Engineer: The target is a portion of FilI, the methanogenesis regulatory histidine kinase of Methanothrix harundinacea, and the binder is a nanobody.

Target sequence: RDRLLSASAAASYSLLVNYDIDQIIIDVLQLLGEAVEADRAYIFENQTVDGEVLMSQRYEWTKGEVEPQINNPVLQSLPYHPDSSTFYEIISRGRPYVGLVKDLPESERAYLAPQGIVSILIVPIFVEDRLWGFIGFDDCHRERFWSNGEISVLQVAAGSIGGAFIR

Starting nanobody: DVQLVESGGGLVQPGGSLRLSCAASGFTFSRYAVGWFRQAPGKEREFIGAISTSGGSTYYAVSEKGRFTISRDNSKNTLYLQMNSLRPEDTAVYYCAASRLWTDYYDYDYWGQGTLVTVSS

Backbone model:
């Protein structure tokens, strides 16, 4: 969609020319979230503790009345459960994760459904061939199908975000 | 021995209708989203649409413009494509495919061998 392509280009440019990464990332999430008509857009960062990879939410944009999750402690140092998680298997290989929350395994539904999420898209962010984290988009109202065209553009945007974190 | 076997293809006149079936075996059908693709001679494979694991949601590519209906019957491990108002440009090999994910982004995990649909006078 032309609107999403324009938003991705603007986001990539902003990431190149600005050095206040915390504020520019929030602006980028708003641009992308509005372009795909999402209810939330967010970034998680990975950390490794005692050999275990954990994810923590670092940035969030929400549309209007949608309840923010940025201060939700359940979303800090959250394990991936790699032995039983389709999510980790997919994103660790550089692939986007997408689906309807009702169709997901119970382990993932348990923390997605209380956030009011109906449809989810996750695009991994790699930095120097390492899974740094991911950008995510929630639809809290619709059983939304995420098309190849949308995902492909968002993958380019995720690469630009990863580039900004390299410095 | 995962199998997806399409049937119901054939020759049909413009304006006609055809119903394709896809029989699945060797995997847990109800845990997969399933969809239809087609490939016309000399063209890239084209996504037609998909239906969620439970059958509660469907997605159709914009180009089909309401002429096609996707359904599934999990008790029979079968996916269907109802095609109406067929046109010569619908001539293609039609494939069913299964994926763990609700999207057209990925190569699907399992693919049928295809069934030929020819729309011609």

What is the site like?

Analyst: Every structure and every effect on binding here is a computational prediction, with nothing measured. Numbering is sequential along each chain, without an antibody scheme. The target offers a largely nonpolar surface of I90, P96, V98, L100, F145 and I151, bordered by charged residues including K102, D103 and E143.

The nanobody's CDR3 covers that surface with residues 101 to 106. Its F47 and Y59 also rest against target F145, while T53 and S57 in CDR2 reach the charged border.

Engineer: What does S99T/L101Y/Y108F, all in CDR3, do?

Analyst: The predicted effect is strongly negative. Binder L101 lay against target I90 and V98, while S99 and Y108 had no lasting contact. The mutant cannot be placed reliably on the target, so the contacts cannot say which mutation is responsible. The starting design remains the running best.

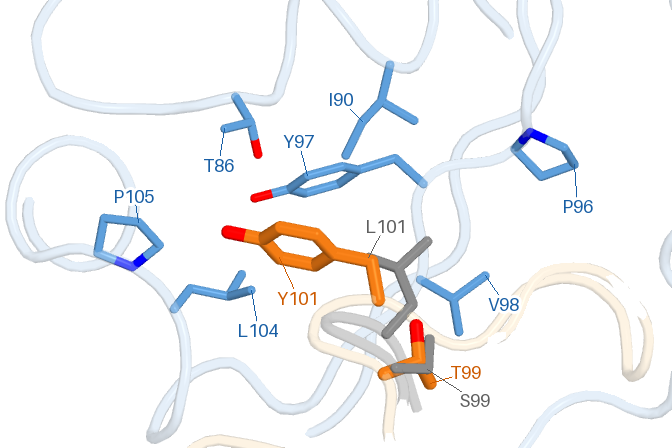
L101Y and S99T near target I90, P96, Y97 and V98, with old side chains gray, new ones orange and target residues blue. Each close-up shows one of several predicted models, with close polar atoms joined by dashes; the text follows the consensus of the predictions, so the two can differ.

Engineer: And S57Y/L101Y?

Analyst: This is a better predicted binder and becomes the running best. In CDR2, S57 touched only target E143, whereas tyrosine extends along R142, E143 and R144. Binder T53 and S54 gain hydrogen bonds to target K102 and E143, respectively. Y101 only grazes target V98, giving up the leucine's closer fit. Neither mutation can be credited alone, but L101Y is evidently tolerable in this company.

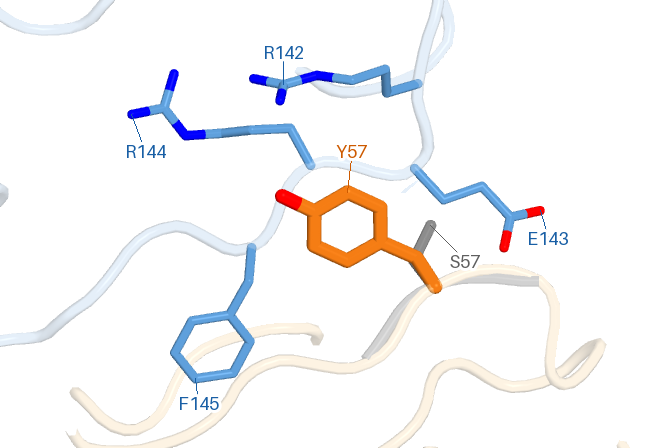
S57Y beside target R142, E143, R144 and F145, with the old binder laid onto the new pose.

Engineer: What about G35S in CDR1?

Analyst: Predicted affinity is essentially unchanged, and the mutation is not kept. Neither residue engages the target. Elsewhere, binder Y106 gains a hydrogen bond to the target V98 backbone and A50 meets target F145, but CDR2 loses hydrogen bonds to the charged border. These shifts may cancel.

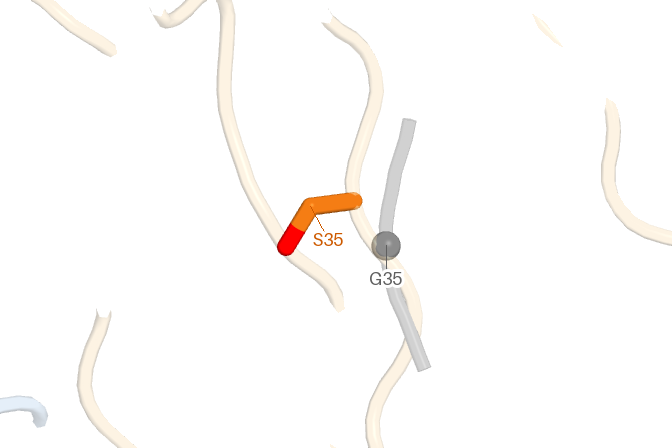
G35S, with no target residue close enough to be drawn.

Engineer: How does Y57T fare?

Analyst: The predicted effect is neutral, so the running best keeps Y57. Threonine gives up the ring's contacts with target R142 and R144, but stays against E143 and hydrogen-bonds to it. A small hydroxyl side chain seems to serve as well as an aromatic one here.

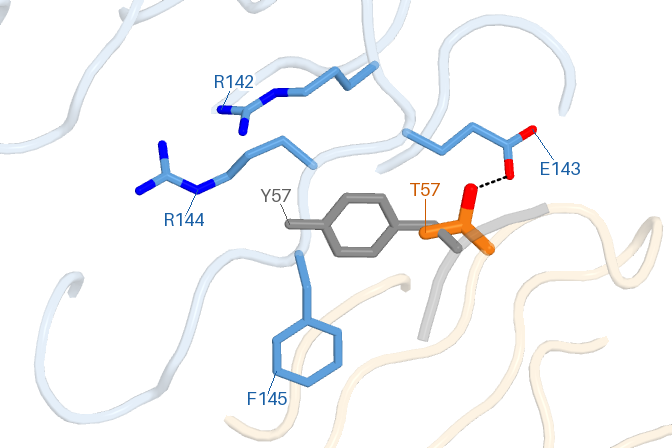
Y57T beside target R142, E143, R144 and F145.

Engineer: What happens with Y57S/R100T?

Analyst: It is a comparable predicted binder, and neither mutation carries forward. Serine replaces the tyrosine's broad contact with a hydrogen bond to target E143, while CDR3 position 100 has no stable partner before or after. This suggests that the earlier gain from S57Y/L101Y need not have come from the ring at 57.

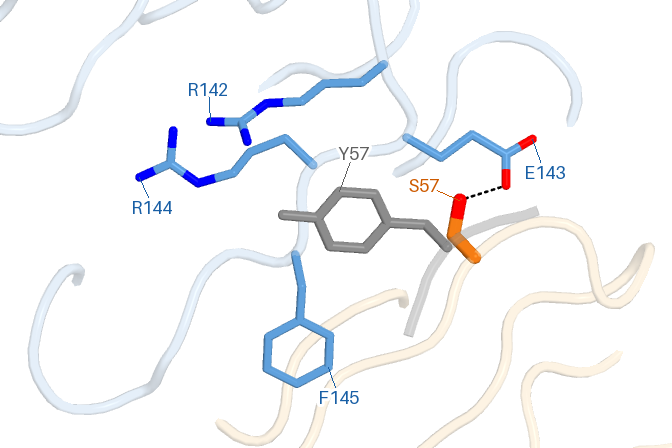
Y57S near target residues R142 through F145.

Engineer: And A33H/Y57S/D107E?

Analyst: This design is expected to enhance affinity, and all three mutations enter the running best. In CDR1, A33 had no regular partner, but histidine hydrogen-bonds to target D103, while binder T53 loses its bonds to D103 and K102. S57 again bonds to target E143, and Y106 gains a bond to the target V98 backbone. CDR3 position 107 stays out of contact. Histidine has the reach and the donor group to meet a carboxylate, making it a plausible cause, though it is not isolated here.

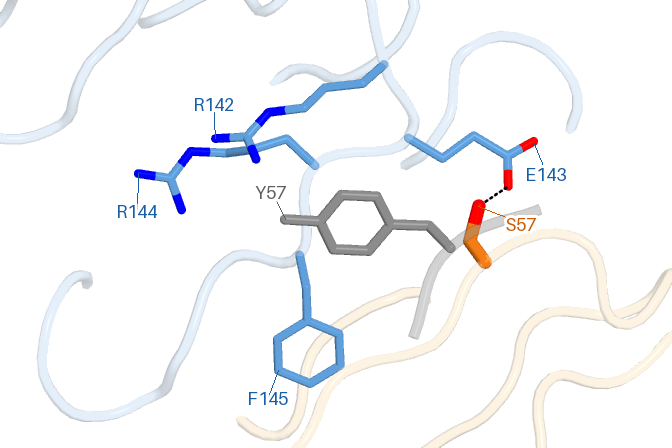
The Y57S mutation with target R142, E143, R144 and F145.

Engineer: What does V34M/A50S/R100K do?

Analyst: It is expected to reduce affinity sharply, so the running best stands. CDR1 position 34 remains out of contact, CDR2 position 50 brushes target F145 as either residue, and K100 loses the arginine's faint contact with target D103. Hydrogen bonds disappear from binder H33 to target D103, and from W102 and Y106 to the target backbone. A hydroxyl beside the F145 ring may be poorly accommodated and unsettle its neighbors, but this design alone cannot establish that.

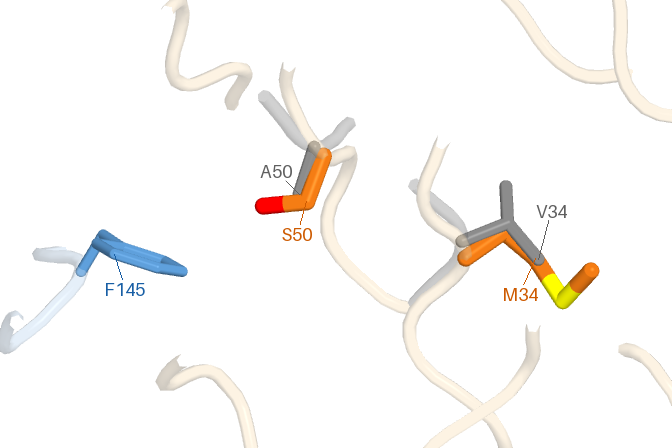
A50S and V34M with target F145.

Engineer: How about V34M/G35S/R100K?

Analyst: Predicted binding holds level, and the running best is unchanged. Binder positions 34 and 35 stay off the target, K100 skims target D103 as arginine did, and A50 settles against target F145. Since V34M and R100K are tolerated here, A50S becomes the likeliest cause of the previous loss.

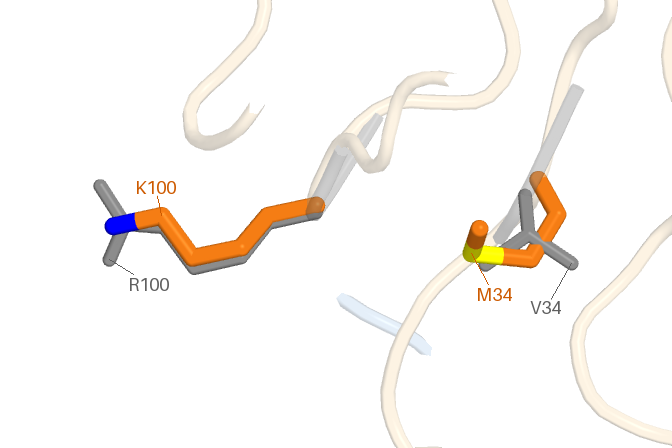
R100K and V34M, with no target residue near enough to show.

Engineer: What comes of S52R/Y59I/Y105V?

Analyst: A far poorer predicted binder, which is set aside. In CDR2, S52 lightly touched target E143 and Y59 leaned on F145. In CDR3, Y105 lay across target P96, N148, I151 and Q155, hydrogen-bonding to Q155. The mutant has no trustworthy modelled placement. Shrinking the aromatic residues could remove useful surface, and arginine could crowd the interface, but those possibilities cannot be separated.

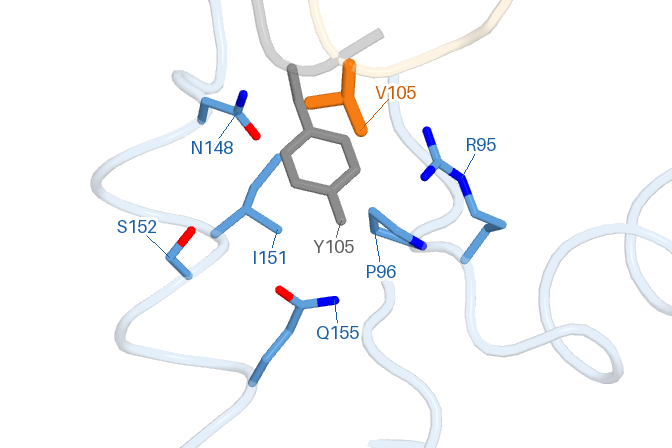
Y105V among target R95, P96, N148, I151, S152 and Q155.

Engineer: And H33A/V34M/V62D?

Analyst: The predicted effect is negative, so none is kept. Alanine cannot make the histidine's hydrogen bond to target D103, and although binder T53 picks up that partner, it apparently does not compensate. Binder D104 also loses close contact with target S147 and N148, and Y106 its bond to V98. Neither position 34 nor framework position 62 engages the target, which points toward H33A.

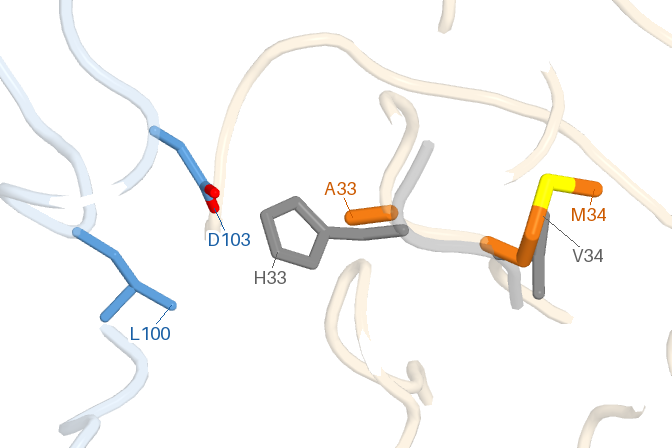
H33A and V34M with target L100 and D103.

Engineer: What about V34M/V62D/R100K?

Analyst: No appreciable change in affinity is expected, and the running best stays. M34 has no target partner, D62 just reaches target R1, and K100 keeps a marginal contact with target D103. This design shares V34M/V62D with the previous one but retains H33, strengthening the inference that the histidine matters.

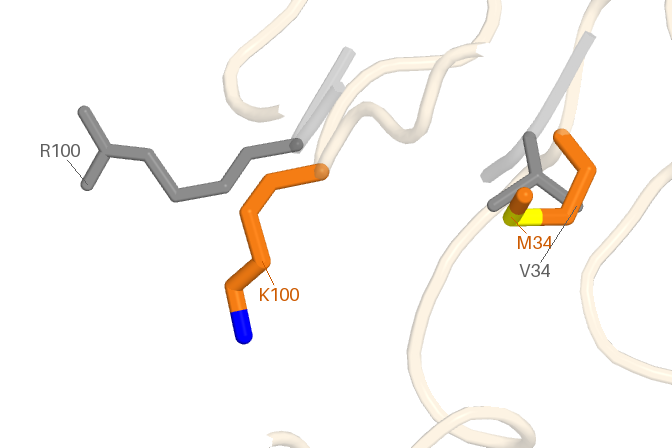
R100K and V34M, without any target residue in drawing range.

Engineer: How does V34M/T53D/V62D/R100K compare?

Analyst: The predicted effect is slightly positive, and all four mutations join the running best. Only T53D distinguishes it from the previous design, so the small gain probably belongs there. Threonine scarcely reached target K102, whereas aspartate forms a salt bridge with it. D53 also sits near target D103, and repulsion between those acids may limit the benefit. M34, D62 and K100 behave as before.

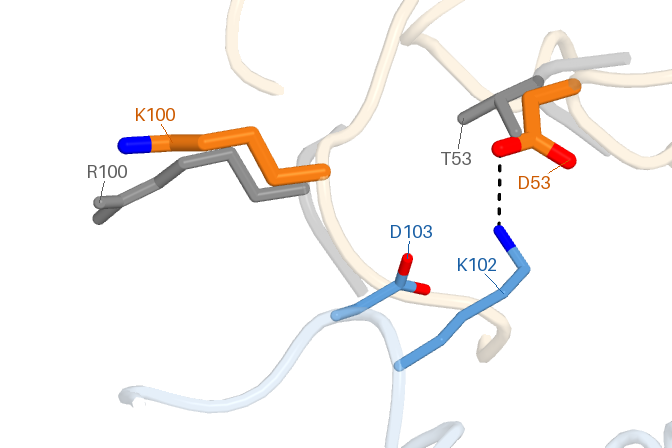
T53D and R100K with target K102 and D103.

Engineer: What does R31S/Y106W do?

Analyst: It leaves predicted affinity about where it was and is not adopted. CDR1 position 31 has no persistent contact either way. Binder Y106 rested on target V98 and hydrogen-bonded to the backbone of P96 and V98; tryptophan instead lies against R95 and P96. Its larger ring may make up for the lost bonds.

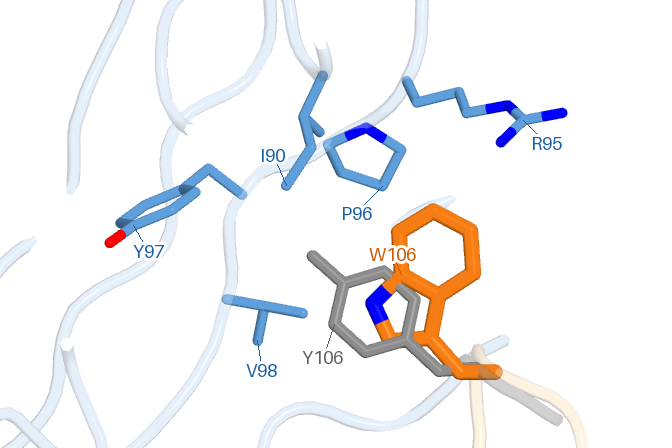
Y106W near target I90, R95, P96, Y97 and V98.

Engineer: And A50V/D62V?

Analyst: That pair is expected to reduce affinity, so the running best keeps A50 and D62. V50 still meets target F145, V62 loses the faint contact with target R1, and binder W102 no longer lies against target E143. Because V62D was part of a neutral design, crowding by the branched valine at 50 is the more plausible explanation, though the contacts do not settle it.

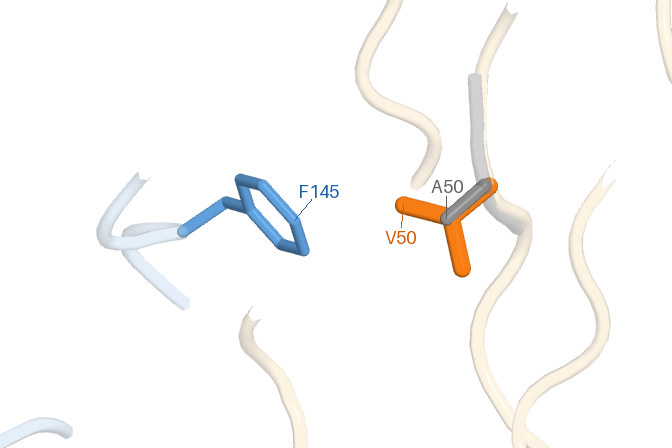
A50V beside target F145.

Engineer: What happens with H33W/D53N?

Analyst: The result is a much poorer predicted binder, and both mutations are dropped. H33 supplied a hydrogen bond to target D103, and D53 a salt bridge to K102. No dependable arrangement emerges for the mutant. Tryptophan may be too bulky, and asparagine lacks the charge for a salt bridge, but their shares in the loss are unknown.

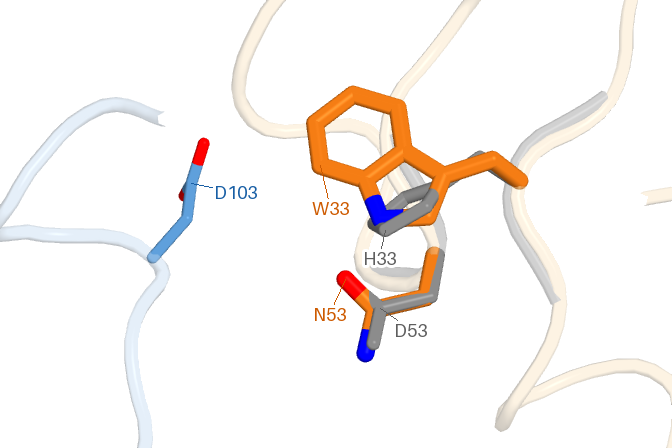
H33W and D53N near target D103, with the old binder laid onto the new pose.

Engineer: Which design is best overall?

Analyst: The one carrying A33H/V34M/T53D/V62D/R100K/L101Y/D107E, with position 57 back at serine. It is a far better predicted binder than the start, and its interface is modelled with confidence.

Final sequence: DVQLVESGGGLVQPGGSLRLSCAASGFTFSRYHMGWFRQAPGKEREFIGAISDSGGSTYYADSEKGRFTISRDNSKNTLYLQMNSLRPEDTAVYYCAASKYWTDYYEYDYWGQGTLVTVSS

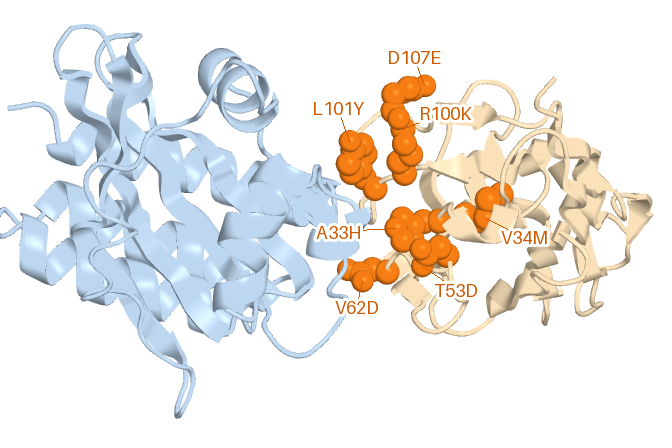
The whole final complex, with the target pale blue, the binder pale orange and side chains that differ from the start as orange spheres.

Engineer: So what does this target want from a binder?

Analyst: The predictions favor a CDR3 that combines nonpolar contact with hydrogen bonds to the target backbone. Binder W102 covers target L100 and F145, and Y105 covers P96, N148 and I151. Binder W102, T103, D104 and Y106 supply the backbone bonds, though the first three were never varied. Target F145 is further enclosed by binder F47, Y59 and A50, with small, nonpolar alanine apparently preferred at 50.

At the charged border, they favor histidine at binder position 33 for target D103 and, more modestly, aspartate at 53 for target K102. Binder position 57 accepts serine, threonine or tyrosine beside target E143, and 106 accepts tyrosine or tryptophan.

The changes to avoid are inferred from combined mutations: serine or valine at 50, alanine at 33, H33W together with D53N, and shrinking Y59 and Y105 while placing arginine at 52.